# Side-chain requirements for a nanobody against ribosomal protein mL49

A surface that mixes exposed nonpolar groups with charges of both signs poses a chemical problem: a binder must cover the former without stripping water from the latter and leaving them unpaired. The site examined here, on large ribosomal subunit protein mL49 from Gigasporaceae, presented such a mixture across helices and adjoining loops. All structures and binding effects described below were computed, and none was measured.

Target sequence: MQKGSRLTTLASPVIKYVQYPYYINRTSNKSLPVYIDLKNGRTRILTILRRIEGDIQALRDDIKKDLFPKDHSTHSKVTINHTNNNVVIKGDYCFVLKKWLMDKGF

Starting nanobody sequence: QVQLQESGGGLVQPGGSLRLSCAASGSIDDNYIVGWYRQVPGKERELVATIYGDGGTDFADSARGRFTISRGNAKNTVYLQMNNLKPEDTAVYYCWSKRISDYGEETWGQGTQVTVSS

Predicted complex (target, then binder):
């Protein structure tokens, strides 16, 4: 499945459609599927975005562009785990990522 | 759009400290990413430090351990505390902000000069 979802399918009045080539499925409890993963005895923090449909590369690229200032770092901060189709961010960005996803209408 | 004004730059000896301030024309609340860049003439601007709406921070390797970034009590000011300054920290320092959104506009301050020299 290559496309995102419509953000405003249930809105009654005139609403602008924003369509992305990816979609994030909320959990059954209607929560955004963003989690913190702690590694190396809690010294390495990862933010994990799950339940992604569509173009995960486009999602990764939009996250990098919108949430992180340009820098000269040699290490990728936002990566894709292709085994489980998750986006992984080095560090604790759970709050920021949830706000960004909500701003997009997910 | 928020407008930004830096202050606090100046001349300081190596090993010294300096605190930069960034005053915003409006509230820079948790919907904003705020940061500091610096630029040496002839080089690209480089990121120094970032502060997010939840208080989370990130630093360039050259700044980590020596600099801190914080918000003021009124939600319109961000500070960069620079300790153990070195001659290579000499640059124009710019405050930068961006709203968390697909098309959030970036805003830059005018810059403040920091010079580290004996």

Residues were numbered sequentially along each chain, not by an antibody scheme. In the starting model, the binder's three CDR loops met target residues including Leu67, Tyr93, Phe95, Lys99 and Trp100, while its framework lay along the target loop from Pro69 to His72. Each variant was compared with the working design, the best design up to that point.

## CDR2 and CDR3 against the target helices

Ser101Asn, in CDR3, was predicted to leave binding about the same and was not retained. The serine had rested against target Asp103. The asparagine also reached target Trp100 and Lys104, hydrogen-bonding to the tryptophan's side chain and backbone. Such bonds replace bonds to water, which may explain the lack of a net gain.

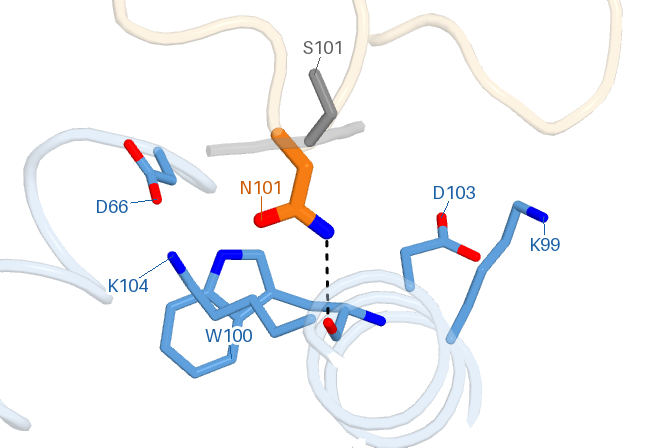
Ser101Asn near target Trp100, Asp103 and Lys104, with the old side chain in gray, the new one in orange and target residues in blue. These views use one predicted model apiece and draw its polar contacts as dashes; a bond that most other predictions lack is treated as absent in the text.

The CDR2 variant Asp54Gly was predicted to bind better and became the working design. The aspartate had pressed against target Phe95, which glycine only grazed. Removing a carboxylate from beside a nonpolar ring probably relieved a desolvation cost, although glycine's backbone freedom may also have helped. Nearby, binder Tyr52 exchanged contact with target Val96 for Pro69.

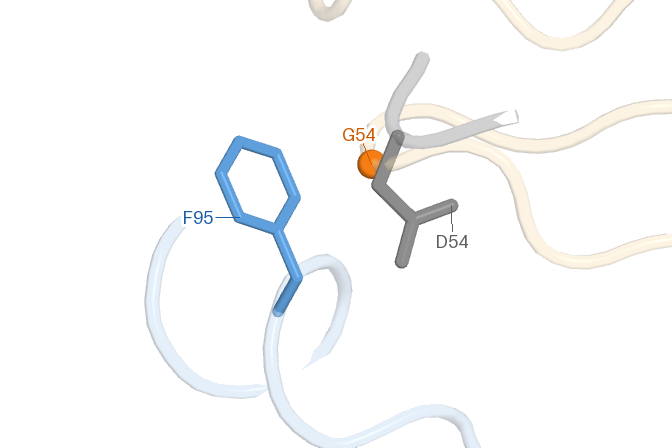
Asp54Gly beside target Phe95.

With Tyr52Lys + Ile100Phe, predicted binding was far weaker, and the pair was discarded. Binder Tyr52 in CDR2 had lain against target Phe68, Pro69 and Tyr93, and binder Ile100 in CDR3 against Val96. The variant could not be placed reliably on the target. A charge in an aromatic patch and a bulkier side chain in CDR3 were both plausible causes, but their effects could not be separated.

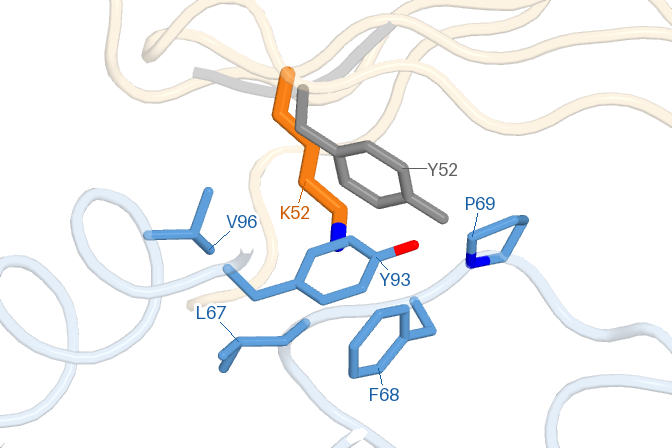
Tyr52Lys, with the variant overlaid on the earlier design's pose, near target Phe68, Pro69 and Tyr93.

## The bases of CDR3 and CDR1

Trp96Met was expected to reduce affinity greatly, so the tryptophan stayed. At the start of CDR3, its ring had been in contact with target Pro69, whereas the methionine variant gave no dependable complex. Proline stacks well on aromatic faces, and a flexible thioether was probably a poor substitute for the indole.

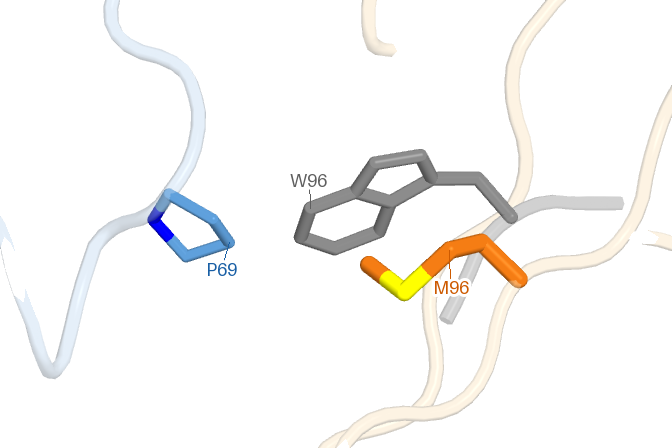
Trp96Met beside target Pro69.

Predicted affinity also decreased sharply with Glu106Asp, late in CDR3, and the mutation was dropped. The glutamate had made no persistent contact with the target, yet shortening it by a methylene left the binding mode uncertain. The contacts did not explain this result; an effect on the loop's own conformation was one possibility.

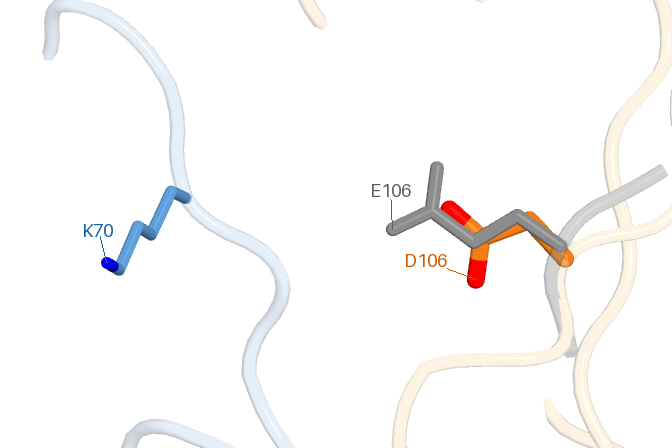
Glu106Asp shown with target Lys70.

Ile33Arg, in CDR1, was predicted to be very harmful and was rejected. The isoleucine had made a nonpolar contact with target Leu67, and no trustworthy arrangement emerged with arginine. A long, charged side chain was presumably hard to accommodate where a compact hydrocarbon had met the leucine.

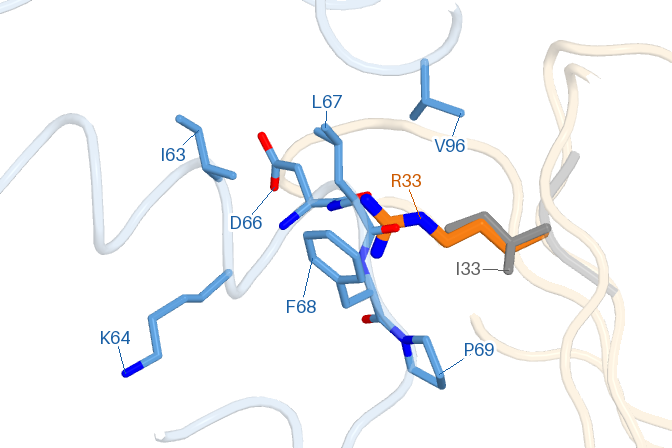
Ile33Arg, with the variant superimposed on the earlier design's pose, near target Asp66, Leu67 and Phe68.

## The CDR2 hairpin and the tip of CDR3

Gly53Phe, in CDR2, was predicted to be harmless but no improvement, and glycine was kept. The new ring settled against target Phe95, where glycine had only brushed Phe95 and Val96. Binder Tyr52 gained a hydrogen bond to the target Leu67 backbone, while binder Tyr37 lost one to the Lys70 backbone. Gains and losses may have cancelled.

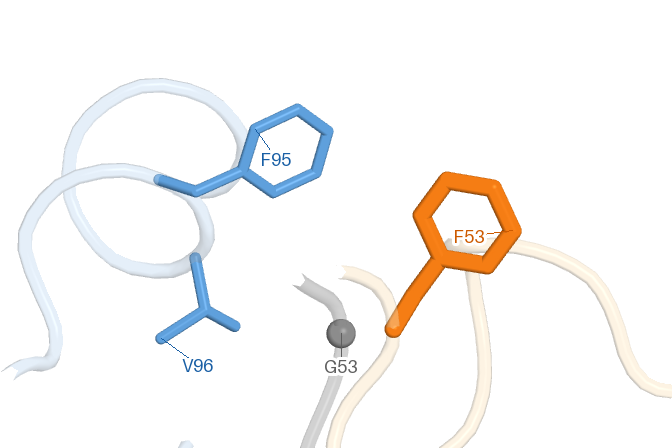
Gly53Phe beside target Phe95 and Val96.

Predicted affinity was essentially unchanged by Asp102Gln in CDR3, which was not carried forward. The aspartate had hydrogen-bonded to target Tyr20 and formed a salt bridge with Lys104, but sat close to the like charge of target Asp66. Glutamine hydrogen-bonded to both Tyr20 and Lys104. Neutralizing this position probably removed an attraction and a repulsion together.

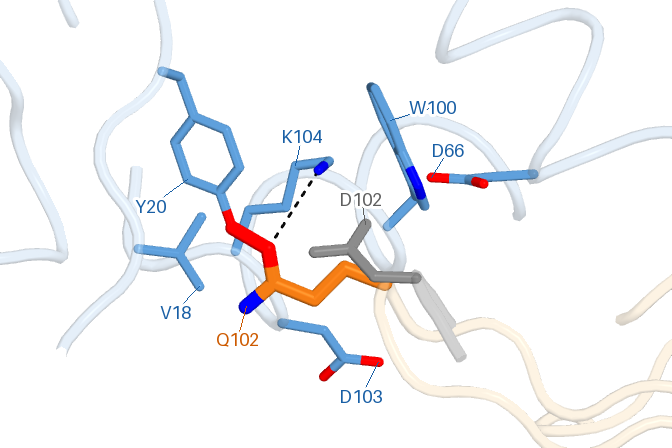
Asp102Gln among target Tyr20, Asp66 and Lys104.

Gly56Ile, in CDR2, was expected to enhance affinity and joined Asp54Gly in the working design. Glycine had lacked a consistent partner, whereas isoleucine lay against target Tyr93. Covering that ring with an aliphatic group was a likely source of the gain. Binder Leu47 and Thr50 also came into contact with target His72, and binder Tyr52 bonded to the Leu67 backbone, although Thr50 and Tyr52 left target Pro69.

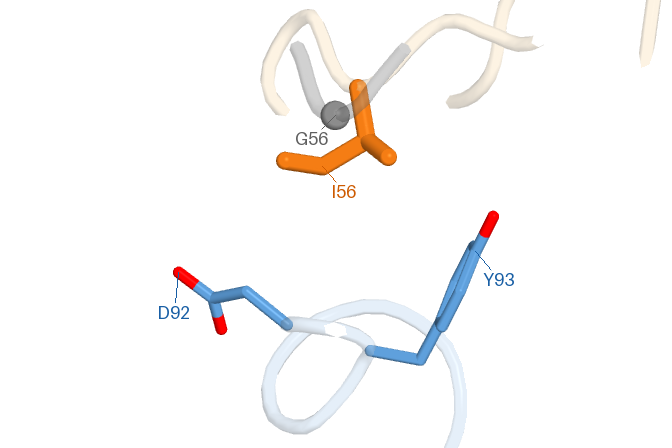
Gly56Ile beside target Asp92 and Tyr93.

The Asp58Thr variant was predicted to bind far worse and was set aside. This CDR2 aspartate had hydrogen-bonded to target His72 and to the side chain and backbone of Ser73. With threonine, the nanobody adopted a different pose, in which the new residue met target Asp103. A neutral hydroxyl apparently could not replace the carboxylate in holding the target loop.

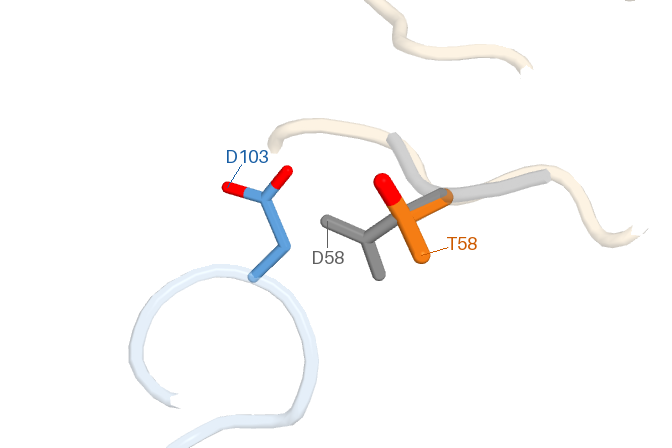
Asp58Thr near target Asp103, with the old binder overlaid on the new pose.

Thr50Leu + Gly54Asn, both in CDR2, made predicted binding much weaker, and neither was kept. Binder Thr50 had contacted target His72, while leucine met Pro69 instead and binder Leu47 lost its contact with that proline. The asparagine put a polar group back against target Phe95, much like the earlier aspartate. Either mutation could have been responsible.

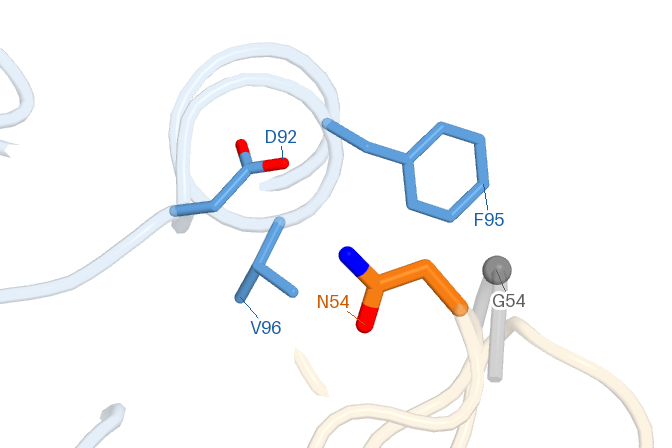
Gly54Asn near target Asp92, Phe95 and Val96.

Predicted affinity increased with Asn31Ser + Asp102Gly, and both entered the working design. In CDR1, the asparagine's hydrogen bond to target Lys99 gave way to one from serine to target Asp103. In CDR3, binder Asp102 had by now only skimmed target Asp103, and glycine just reached Asp66. The new hydrogen bond or the removal of a carboxylate near acidic residues may have helped, but neither mutation was tested alone.

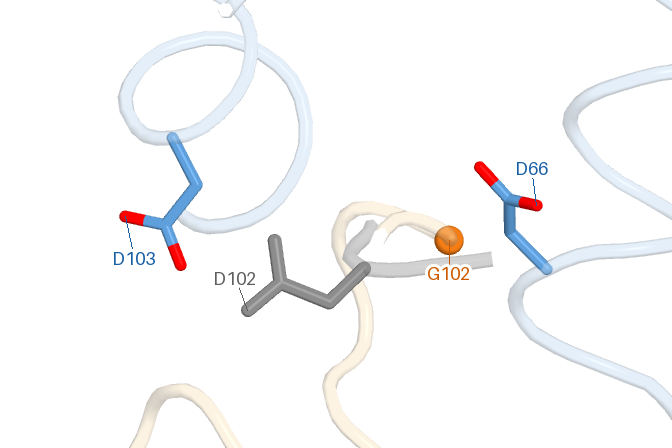
Asp102Gly near target Asp66 and Asp103.

Asp58Ser + Gly102Tyr was predicted to be strongly harmful, leaving the working design as it was. Serine made only glancing contact with target His72 and Ser73, without the aspartate's hydrogen bonds. The tyrosine hovered by target Tyr20, Asp66, Asp103 and Lys104, engaging none firmly. Given the Asp58Thr result, loss of the carboxylate was the likelier cause, though the tyrosine could have contributed.

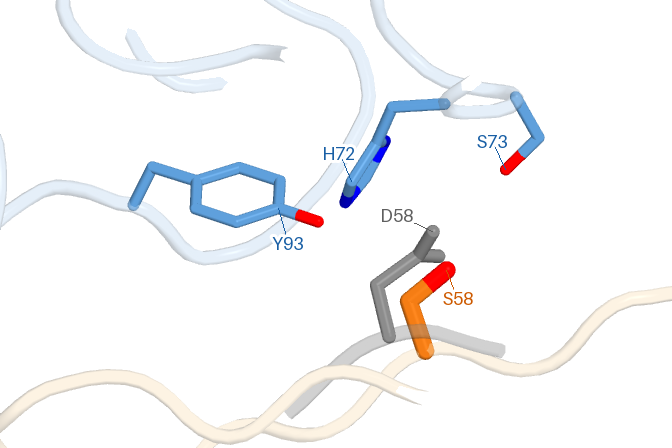
Asp58Ser near target His72, Ser73 and Tyr93.

## The loops around target Lys99 and Asp103

The CDR1 pair Ser31Asp + Ile33Lys was expected to reduce affinity severely and was rejected. No reliable complex was obtained, so only the former contacts could guide interpretation. Aspartate would have faced the like charge of target Asp103, the serine's hydrogen-bond partner. Lysine would have replaced the nonpolar contact with target Leu67 by a charged one, as in Ile33Arg.

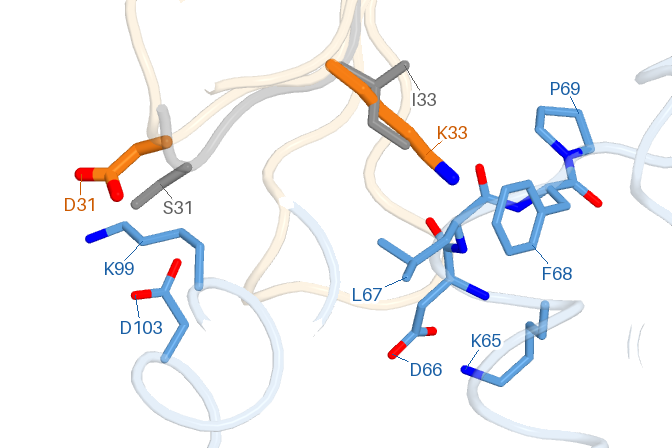
Ser31Asp + Ile33Lys, with the variant overlaid on the earlier design's pose, near target Leu67, Lys99 and Asp103.

Tyr103Ile, in CDR3, was predicted to bind about as well as the working design and was not adopted. The tyrosine's hydrogen bond to target Tyr20 disappeared, and isoleucine found no lasting partner. That bond was either worth little or offset by new ones, from binder Ser31 to target Lys99 and from binder Lys98 to the target Lys65 backbone.

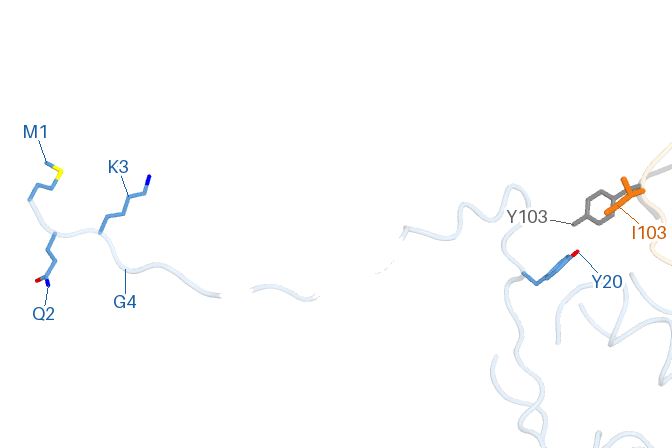
Tyr103Ile shown with target Tyr20 and the target segment from Met1 to Gly4.

With Ile100Trp, predicted binding was weaker, and isoleucine was retained. It had nestled among target Leu67, Lys99 and Trp100, its backbone hydrogen-bonded to the last. The introduced indole additionally reached target Asp66 and Val96 and bonded to Asp103. However, binder Ser31 lost its bond to that aspartate, and binder Thr50 and Tyr52 lost contact with target His72 and Phe68, respectively. The larger ring seemed to gain local contact at the expense of the overall fit.

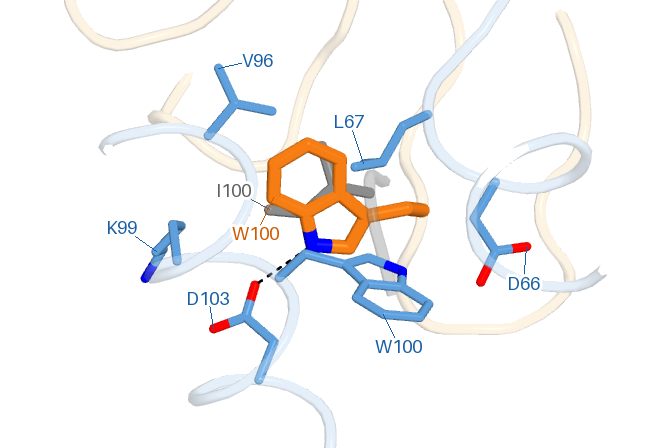
Binder Ile100Trp among target Leu67, Val96, Lys99, Trp100 and Asp103.

Asp30Tyr, in CDR1, decreased predicted affinity and was not kept. The aspartate had lain against target Phe95 and Lys99, whereas tyrosine met only Phe95. Contacts from binder Ser31 to target Asp103 and from binder Ile56 to target Val96 were also lost. A small acidic residue may have suited the neighboring lysine better than a ring did.

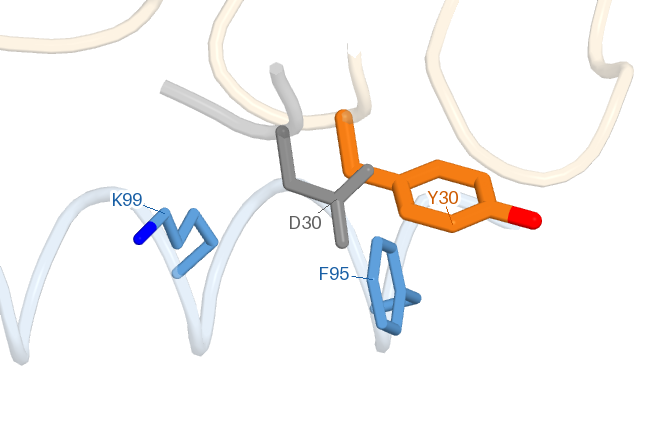
Asp30Tyr beside target Phe95 and Lys99.

Gly53Val + Ser101Lys was predicted to bind much worse and was discarded. Both original residues had touched the target only lightly. Valine now met target Phe95, while lysine lay against Asp103 but near the positive charge of target Lys99. The nanobody shifted, and its Asp30 and Ser31 lost their contacts. Because phenylalanine had been tolerated at binder position 53, charge repulsion was a reasonable suspect, although a β-branched valine could also have strained CDR2.

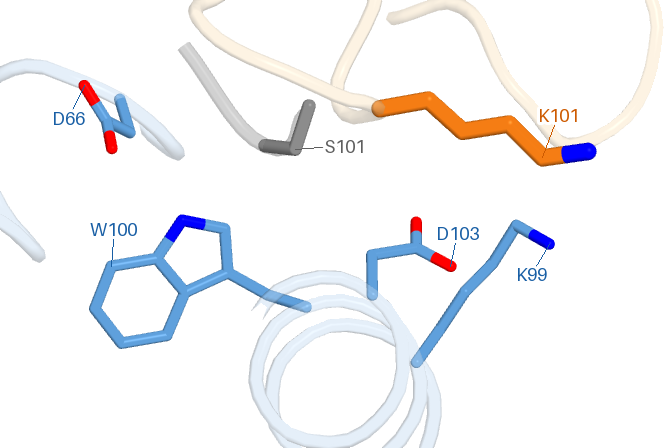
Ser101Lys near target Lys99, Trp100 and Asp103.

Arg99Tyr, in CDR3, had little effect on predicted affinity, and arginine remained. The arginine had no stable target contact, whereas tyrosine rested on target Asp103 and hydrogen-bonded to it. Binder Ser31 lost its own bond to Asp103 and gained one to target Lys99, suggesting an exchange of partners with no net benefit.

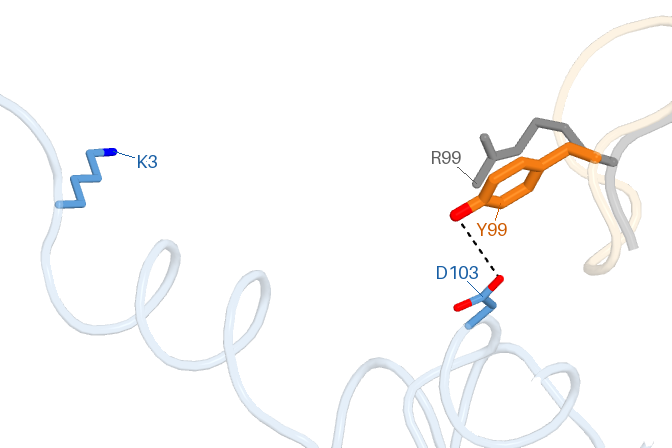
Arg99Tyr shown with target Lys3 and Asp103.

## The assembled interface

The best design overall carried Asn31Ser + Asp54Gly + Gly56Ile + Asp102Gly. It was predicted to bind far better than the starting nanobody, and its interface was modelled with confidence.

Final nanobody sequence: QVQLQESGGGLVQPGGSLRLSCAASGSIDDSYIVGWYRQVPGKERELVATIYGGGITDFADSARGRFTISRGNAKNTVYLQMNNLKPEDTAVYYCWSKRISGYGEETWGQGTQVTVSS

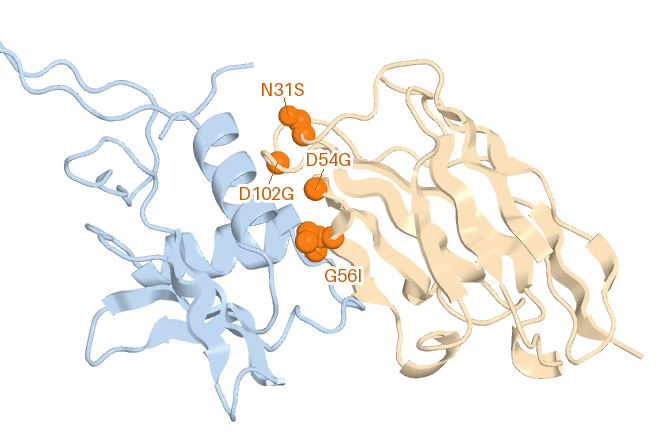
The whole final complex, with the target in pale blue, the binder in pale orange and side chains that differ from the start as orange spheres.

The predictions favored a nonpolar center with closely matched shapes. Binder Trp96 supplied an aromatic face for target Pro69, and binder Tyr52 another for Phe68, Tyr93 and Val96. Isoleucine suited binder position 33 against target Leu67, position 56 against Tyr93 and Val96, and position 100 against Leu67, Lys99 and Trp100.

Around this center, the models preferred binder Asp58 for hydrogen bonds to target His72 and Ser73, binder Asp30 over tyrosine beside Lys99, and binder Gly54 beside Phe95. Binder Ser31 and Gly102 were supported only as a pair. Single mutations at binder positions 53, 99, 101, 102 and 103 were tolerated without benefit, even when they added contacts.

The predictions argued against placing charges on the nonpolar patch, enlarging binder Ile100, replacing binder Trp96 or Asp58, and shortening binder Glu106 despite its lack of a steady partner. Less certainly, they also disfavored a positive charge near target Lys99.